# Mutating a minibinder against a DUF2188 domain-containing protein

The target is a DUF2188 domain-containing protein from unclassified Caballeronia.

Target sequence: MPESIEIKVERQSGGWVWAAVLHGASGGEPVVLRQSPEAFPTEDDARQDAELVVSALSGKSGQWVDESKE

Starting binder sequence: NEANLSPAARRRRRRRRIRHLLAAIAILLNLIELYGGRRDYRRLRRKHERLVRKFESGKVPLEVLRREAKALVAESRRVVEALEAQ

Predicted complex (target, then binder):
Amino acid sequence: MPESIEIKVERQSGGWVWAAVLHGASGGEPVVLRQSPEAFPTEDDARQDAELVVSALSGKSGQWVDESKE
Amino acid sequence: NEANLSPAARRRRRRRRIRHLLAAIAILLNLIELYGGRRDYRRLRRKHERLVRKFESGKVPLEVLRREAKALVAESRRVVEALEAQ
């Protein structure tokens, strides 16, 4: 699991978007790995979407399933 | 109140969760390419593209898509970890 992925949430003309950004260990230029495929009505919506993608990325996707097992 | 979600709402929620897995795979693919794993990148990109087409078609059961997407996340993570260890 990459240790330096950051989620940035930004307002754009069509609403709120998020980007997954990789920061270099040596302080190199950050690299945008992916931007959200859609814009969201609010900052919280974009952040929640990004957090769910990060959860899936880190292997915590079973967490969603586990939350529904109850 | 999730217990009272309509069948359509439950289906939309399941599709959204699969979409998140597909996005995670896209991120992992970009890492693999960035780390120079071009052979692995091409192989896994083909799998991801096929899975996206199945998802967009609406013709594949969602549980099948979820299982395949989770497997591809796991495979892609292993490749990333191997590349990082070099």

All structures and outcomes here are computed predictions, untested by experiment.

Trial 1. The starting binder, the first parent, receives Ile27→Asn, Val73→His and Val80→Thr. Ile27, in helix 1, packs against the target's Leu33, Arg34 and Leu57; in helix 3, Val73 grazes target Ala56 and Val80 meets target Pro2. The predicted loss is large, with no reliable bound structure. A polar amide between two leucines is a plausible cause, although all three mutations remove hydrophobic side chains.

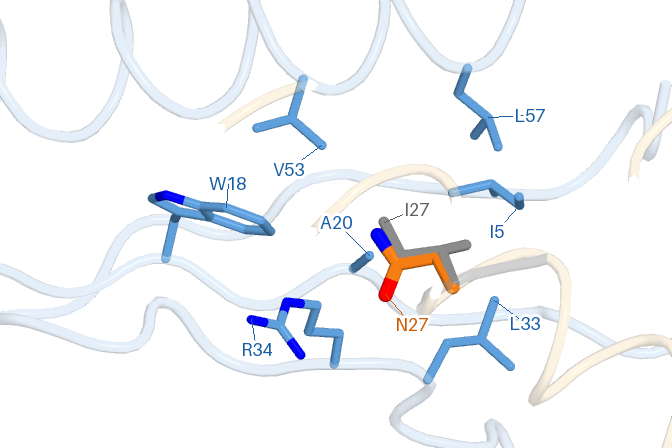
Ile27→Asn, overlaid on the parent's pose near target Leu33, Arg34 and Leu57, with the old side chain gray, the new one orange and target residues blue. Dashes in these pictures mark polar contacts in a single prediction; the text goes by what most predictions agree on, which may be fewer bonds.

Trial 2. The mutations are Ala23→Arg, Arg66→Tyr and Glu81→Arg. Ala23 lies against target Arg34 and Val53, while Arg66 and Glu81 only brush target Val65 and Met1, respectively. The variant ranks far worse and cannot be placed with confidence. An arginine at 23 may be repelled by the target's Arg34.

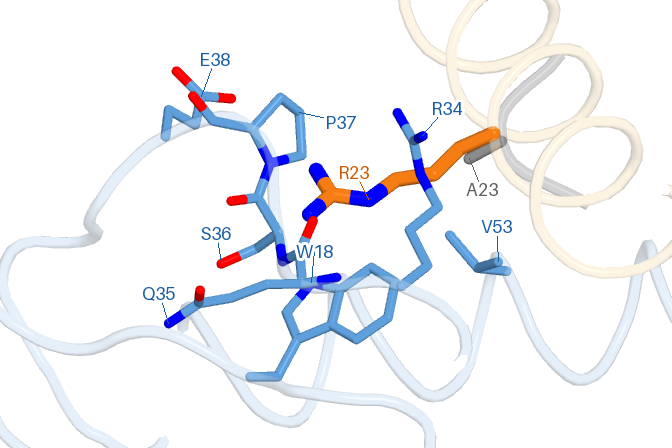
Ala23→Arg, overlaid on the parent's pose near target Trp18, Arg34 and Val53.

Trial 3. Ala23→Trp accompanies Arg77→His and Glu81→Tyr. Besides the contacts of Ala23 and Glu81 just described, this involves Arg77, which hydrogen-bonds to the backbone of target Leu57 and Ser58. The predicted effect is neutral, so the parent stays. In a shifted pose, Trp23 packs against target Trp18 and Pro37, while His77 meets target Pro2 and keeps the Leu57 bond. Position 23 apparently can accommodate a large ring.

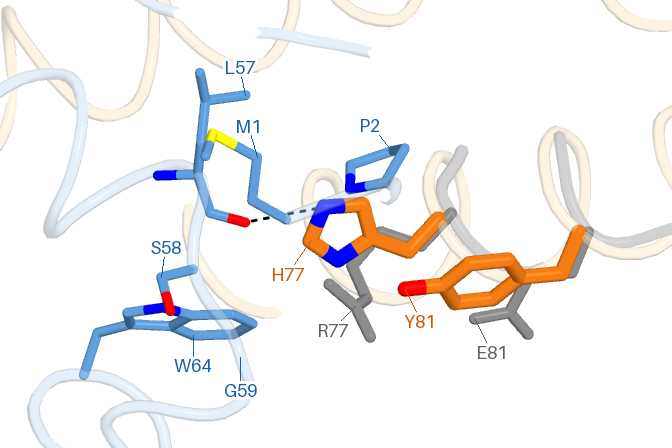
Arg77→His and Glu81→Tyr with target Met1, Pro2, Leu57 and Ser58.

Trial 4. Helix 1 takes His20→Met, Ala23→Leu and Ile27→Met. His20 hydrogen-bonds to target Asp49 and rests on Leu52 and Val53, while Ala23 and Ile27 flank target Arg34. The set is predicted to impair binding severely. The binder docks differently, with Met20 and Leu23 both against target Ile5. Methionine cannot replace histidine's hydrogen bond, which may have helped hold the helix in register.

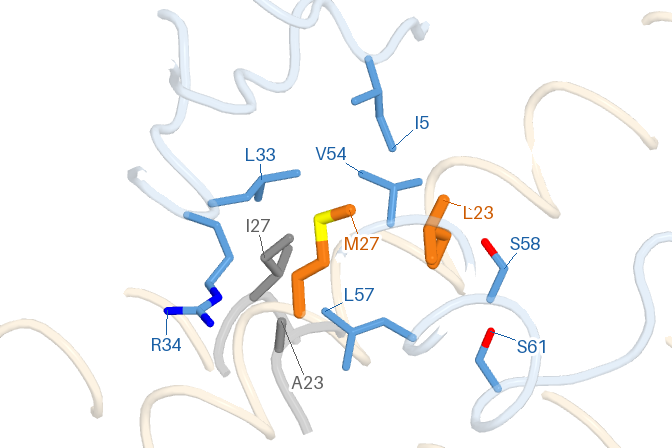
Ile27→Met and Ala23→Leu with target Ile5, Leu33, Leu57 and Ser58.

Trial 5. Next come Leu31→Met, Lys70→Gln and Arg77→Asn. Leu31 packs against target Pro2, Leu22 and Leu33, Lys70 skims target Ser61 and Gly62, and Arg77 bonds to the target backbone. The ranking is essentially unchanged, and the parent is retained. Met31 contacts target Ile5 and Leu33, and Asn77 preserves the bond to target Leu57. Each seems to keep enough of its predecessor's chemistry.

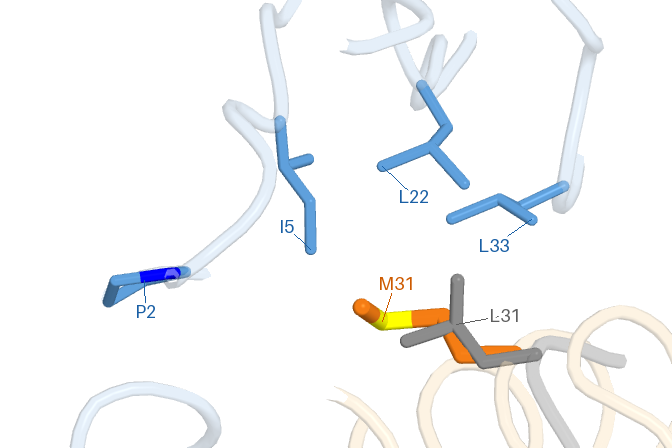
Leu31→Met with target Pro2, Ile5, Leu22 and Leu33.

Trial 6. This trial combines Arg17→Phe, Ile27→Val and Arg77→Lys. Arg17 rests on target Trp64, Ile27 on Leu33, Arg34 and Leu57, and Arg77 on Ser58. The result is a predicted loss. Phe17 and Val27 keep the same partners, but Lys77 forms neither backbone hydrogen bond, suggesting that positive charge alone is insufficient there. The shorter valine may also pack less fully.

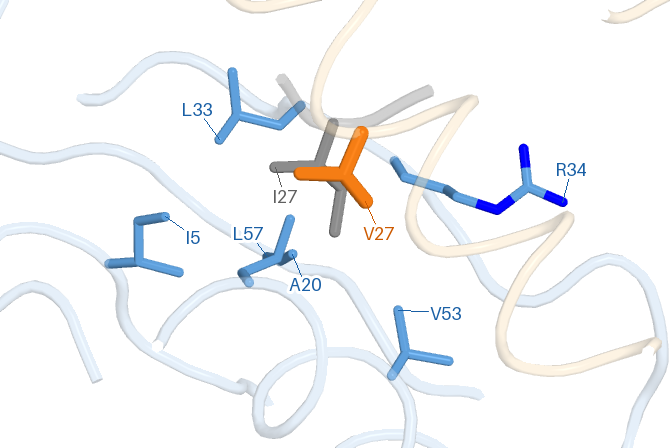
Ile27→Val with target Leu33, Arg34, Val53 and Leu57.

Trial 7. Ile27→Leu and Leu31→Phe alter two residues that share target Leu33, and Arg77→Trp replaces the backbone-bonding arginine. The variant ranks far worse, with no dependable pose. All three new side chains can pack against hydrophobic surfaces, so shape may be the difficulty: leucine branches differently from isoleucine, and the rings need room.

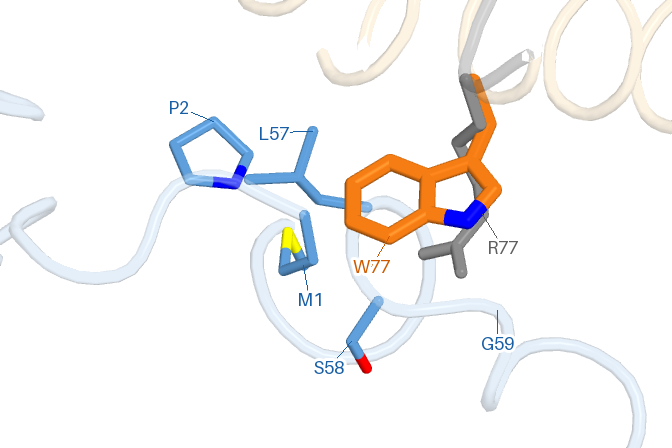
Arg77→Trp, overlaid on the parent's pose near target Pro2, Leu57 and Ser58.

Trial 8. The mutations are Arg14→Gln, Ala23→Asp and Ile32→Met. Only Ala23 has steady partners, target Arg34 and Val53. The set is predicted to improve binding and becomes the parent. Asp23 forms a salt bridge with target Arg34 and still packs against Val53. It also approaches the like-charged target Asp49, but binder Arg19 now pairs with that acid and meets target Pro37. This charge network is a likely source of the gain, though the mutations are not tested separately.

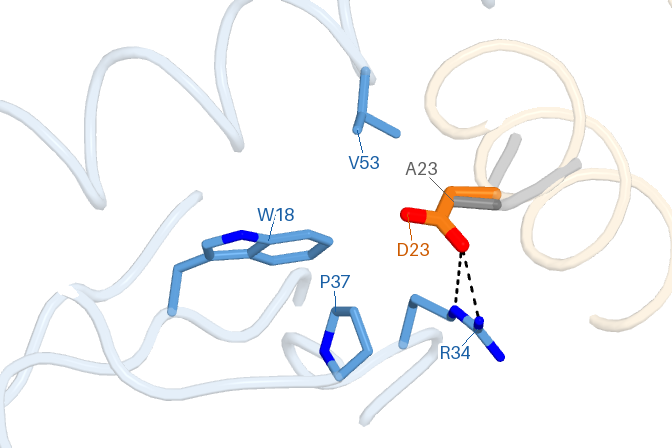
Ala23→Asp with target Trp18, Arg34, Pro37 and Val53.

Trial 9. The new parent receives Arg19→Tyr, Asp23→Leu and Leu34→Phe. Arg19 and Asp23 pair with target Asp49 and Arg34, respectively, and Leu34 grazes target Leu22. The predicted effect is strongly negative. The binder relocates, putting Tyr19 on target Trp64 and Val65, and Leu23 near target Ile5 and Leu57, much as in trial 4. Trading both salt bridges for hydrophobic groups probably favors this other placement.

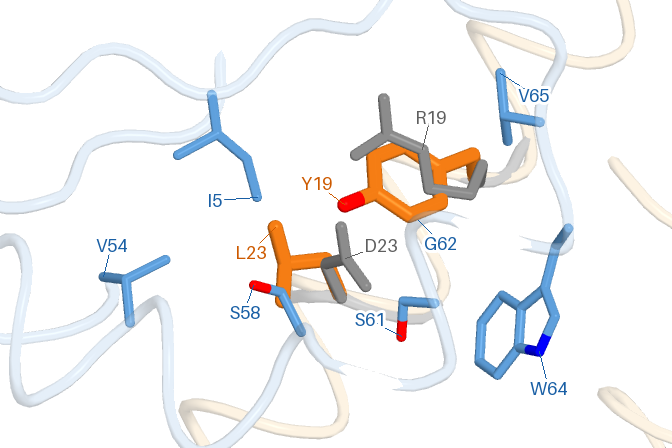
Asp23→Leu and Arg19→Tyr near target Ile5, Ser58, Trp64 and Val65, with the old binder overlaid on the new pose.

Trial 10. Arg13→Leu and Arg17→His change residues with no steady contact in this parent, while Leu31→Phe changes one lying on target Leu22 and Leu33. A large predicted loss follows. Phe31 keeps both partners and adds target Pro2 and Ile5, Leu13 reaches target Val65, and binder Arg19 leaves target Pro37. These mostly added contacts do not explain the outcome.

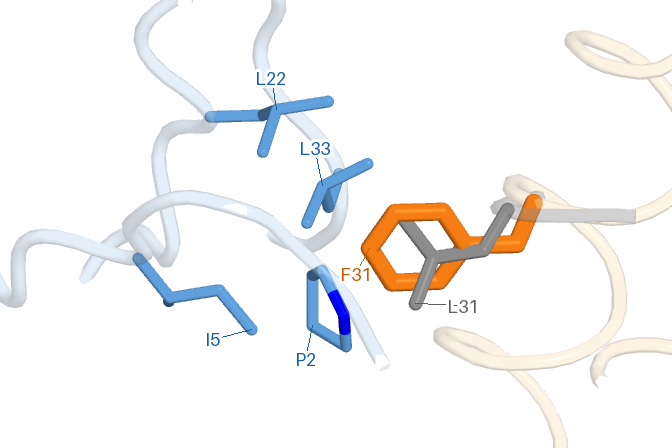
Leu31→Phe with target Pro2, Ile5, Leu22 and Leu33.

Trial 11. His20→Gln is joined by Glu49→Arg in helix 2 and Lys70→Glu in helix 3. Only His20 steadily engages the target, at Asp49, Leu52 and Val53. The variant ranks better and is adopted as the parent. Gln20 keeps the hydrogen bond and packing, and now also packs against target Asp49. Binder Arg77 moves its backbone bond from target Leu57 to Ala56, and binder Ala24 loosens its contacts. The flexible amide may fit better than the ring, but the two charge reversals could contribute indirectly.

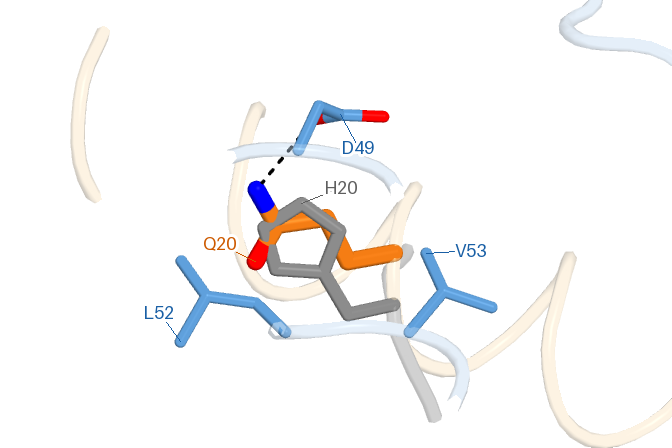
His20→Gln with target Asp49, Leu52 and Val53.

Trial 12. The mutations are Ile27→Thr, Leu31→Val and Arg77→Tyr. Ile27 and Leu31 both cover target Leu33, and Arg77 bonds to target Ala56 while lying along Leu57 and Ser58. Predicted binding is greatly impaired, and no trustworthy complex emerges. Shortening both helix 1 residues probably leaves the target's leucines poorly covered, and tyrosine may not reproduce the backbone bond.

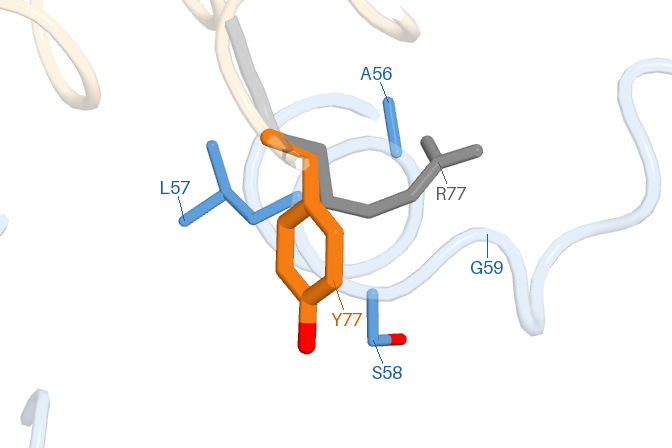
Arg77→Tyr, overlaid on the parent's pose near target Ala56, Leu57 and Ser58.

Trial 13. Leu21→Phe, Arg66→Tyr and Glu70→Val act at the margins: Leu21 just reaches target Ala56, and the others have no steady partner. There is no appreciable predicted change, and the parent stands. As the pose shifts, Phe21 packs against target Ala56, and Tyr66 bonds to target Ser61 and meets Trp64. Binder Arg77 loses its backbone bond, perhaps offsetting these additions.

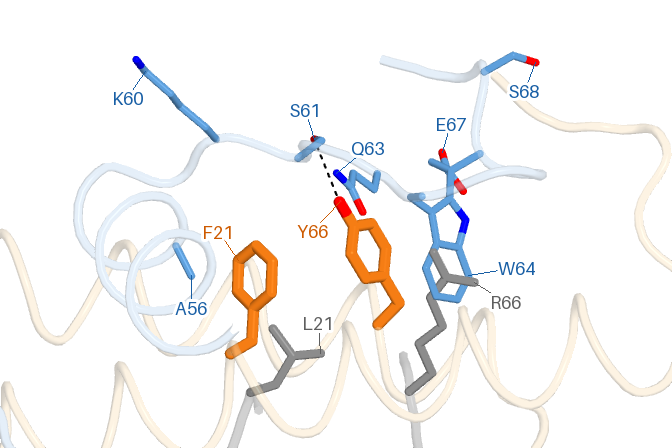
Arg66→Tyr and Leu21→Phe with target Ala56, Ser61 and Trp64.

Trial 14. Arg38→Glu, Glu63→Asp and Val64→Glu make the binder more acidic at positions without steady target contact. The variant ranks about level with the parent, which is kept. The new side chains also find no lasting partner, probably explaining why their charge matters so little.

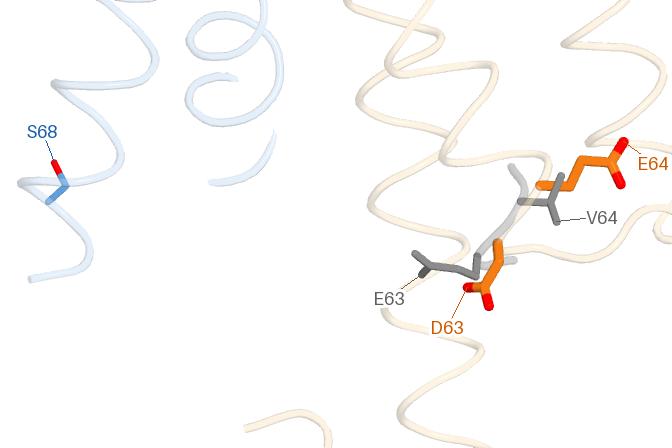
Glu63→Asp and Val64→Glu with target Ser68.

Trial 15. Here the mutations are Arg13→Asn, Ala24→Met and Ile27→Ala. In this parent, Arg13 forms a salt bridge with target Glu70, Ala24 lightly touches target Val53, Ala56 and Leu57, and Ile27 retains its original contacts. The predicted loss is severe, leaving the pose uncertain. Alanine at 27 probably opens a cavity, methionine at 24 may crowd the target helix, and asparagine cannot form the salt bridge.

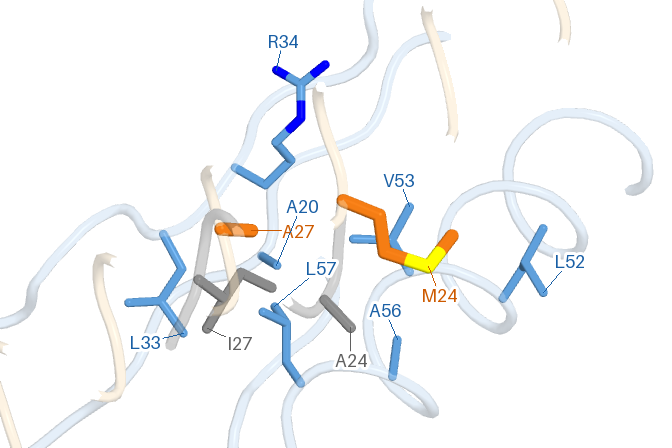
Ile27→Ala and Ala24→Met with target Leu33, Val53, Ala56 and Leu57.

Trial 16. Arg19→Tyr, Val73→Phe and Arg77→Leu are applied together. Arg19 now pairs with target Glu38 as well as Asp49, while Val73 grazes target Ala56 and Arg77 bonds to its backbone. The design ranks far worse and lacks a credible binding mode. Tyrosine has no positive charge and leucine no side-chain donor, so polar anchors on two helices are presumably lost at once.

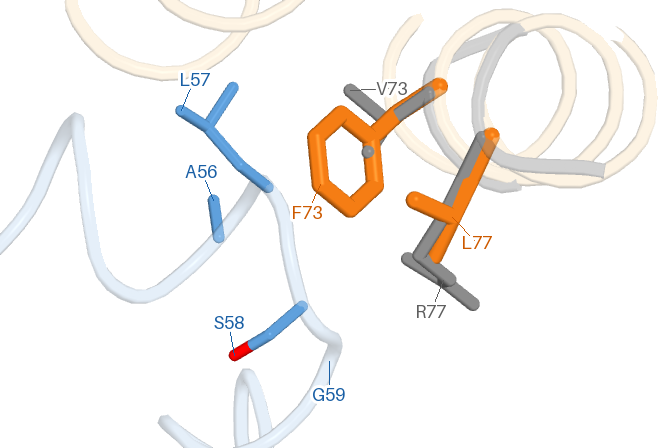
Arg77→Leu and Val73→Phe, overlaid on the parent's pose near target Ala56, Leu57 and Ser58.

Trial 17. The set is Asp23→Gln, Ile27→Glu and Asn30→Ile. Asp23 pairs with target Arg34, Ile27 packs between target Leu33 and Leu57, and Asn30 hydrogen-bonds to the Leu33 backbone. The predicted effect is sharply negative, with no well-defined pose. Each mutation may be mismatched, respectively neutralizing a salt bridge, burying a charge and removing a hydrogen bond.

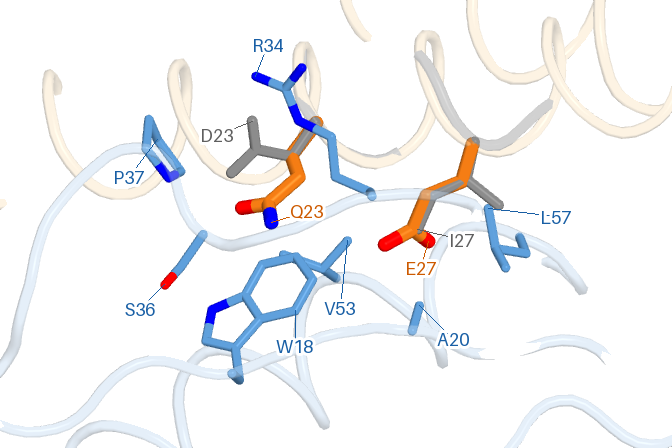
Asp23→Gln and Ile27→Glu, overlaid on the parent's pose near target Trp18, Arg34 and Leu57.

Trial 18. Glu2→Met alters a loop residue resting on target Glu70, while Arg17→Asn and Leu21→Phe alter residues that skim target Ala56. The variant ranks much worse. The pose shifts, Met2 has no steady partner, Asn17 and Phe21 merely brush target Ala25, and binder Arg77 loses its backbone bond. Trial 13 tolerates both Phe21 and the loss of that bond, so the cause is unclear.

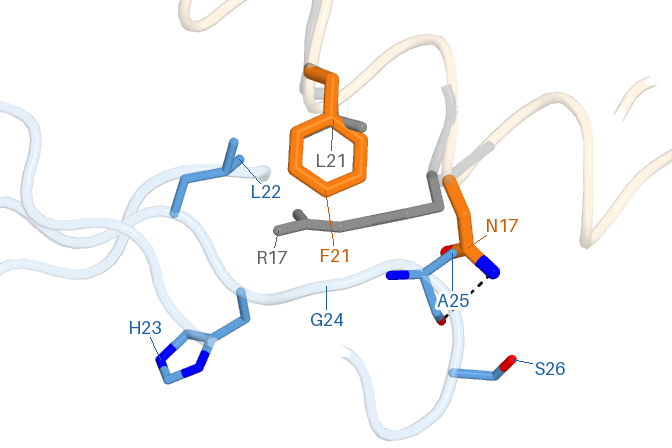
Leu21→Phe and Arg17→Asn near target Gly24, Ala25 and Ser26, with the old binder overlaid on the new pose.

Trial 19. The mutations are Ala24→Ile, Leu28→Asp and Tyr35→Val. Ala24 sits close to the target helix, Leu28 packs against target Leu57, and Tyr35 has no steady contact. The outcome is a large predicted loss, without a convincing pose. Aspartate is probably a poor partner for Leu57, and isoleucine may be too bulky at 24.

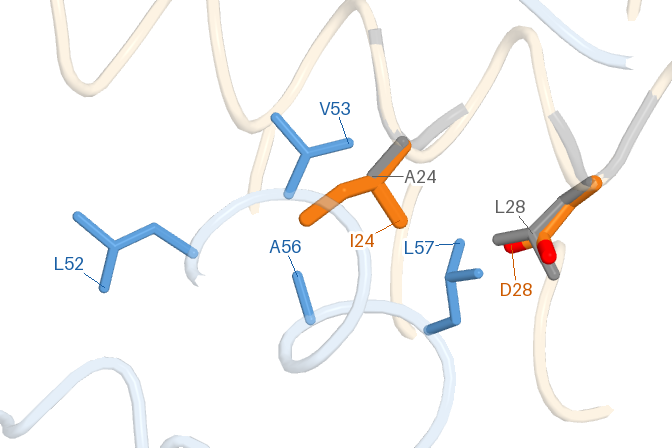
Ala24→Ile and Leu28→Asp, overlaid on the parent's pose near target Val53, Ala56 and Leu57.

The best design comes from trial 11 and carries Arg14→Gln, His20→Gln, Ala23→Asp, Ile32→Met, Glu49→Arg and Lys70→Glu. It ranks far better than the start, and its interface is predicted with confidence.

Final binder sequence: NEANLSPAARRRRQRRRIRQLLDAIAILLNLMELYGGRRDYRRLRRKHRRLVRKFESGKVPLEVLRREAEALVAESRRVVEALEAQ

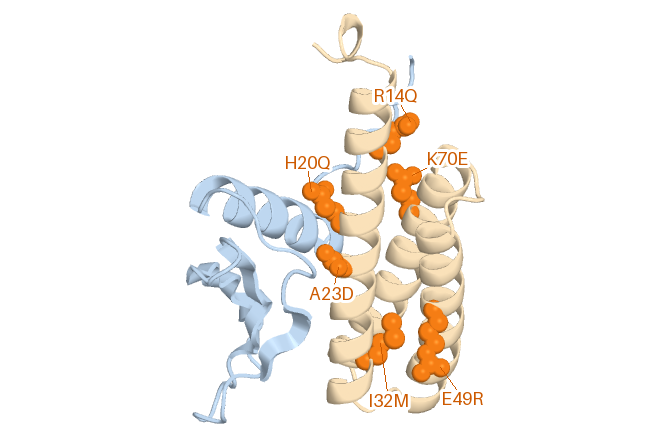
The final complex, with the target pale blue, the binder pale orange and side chains that differ from the start as orange spheres.

Against this target, the predictions favor a helix with a hydrophobic stretch beside a polar network, although the grouped mutations make each assignment an inference. Binder Ile27, Leu28 and Leu31 cover target Leu33 and Leu57. Every variant that replaces Ile27 ranks worse, whereas position 31 tolerates methionine. Small alanines at 24 and 26 appear to suit the close approach to the target.

The favored polar residues are Asp23 facing target Arg34, Arg19 facing target Glu38 and Asp49, and Gln20 hydrogen-bonding to that same Asp49. At the edge, binder Arg13 pairs with target Glu70. Binder Asn30 and Arg77 bond to the target backbone, with histidine and asparagine tolerated at 77.

The predictions argue against polar or charged residues at 27 and 28, bulk at 24 and 73, tyrosine at 19, and arginine or leucine at 23. Variants with phenylalanine or valine at 31, or with lysine, leucine, tyrosine or tryptophan at 77, also rank worse. Added contacts alone are a poor guide, especially when they come with a displaced helix.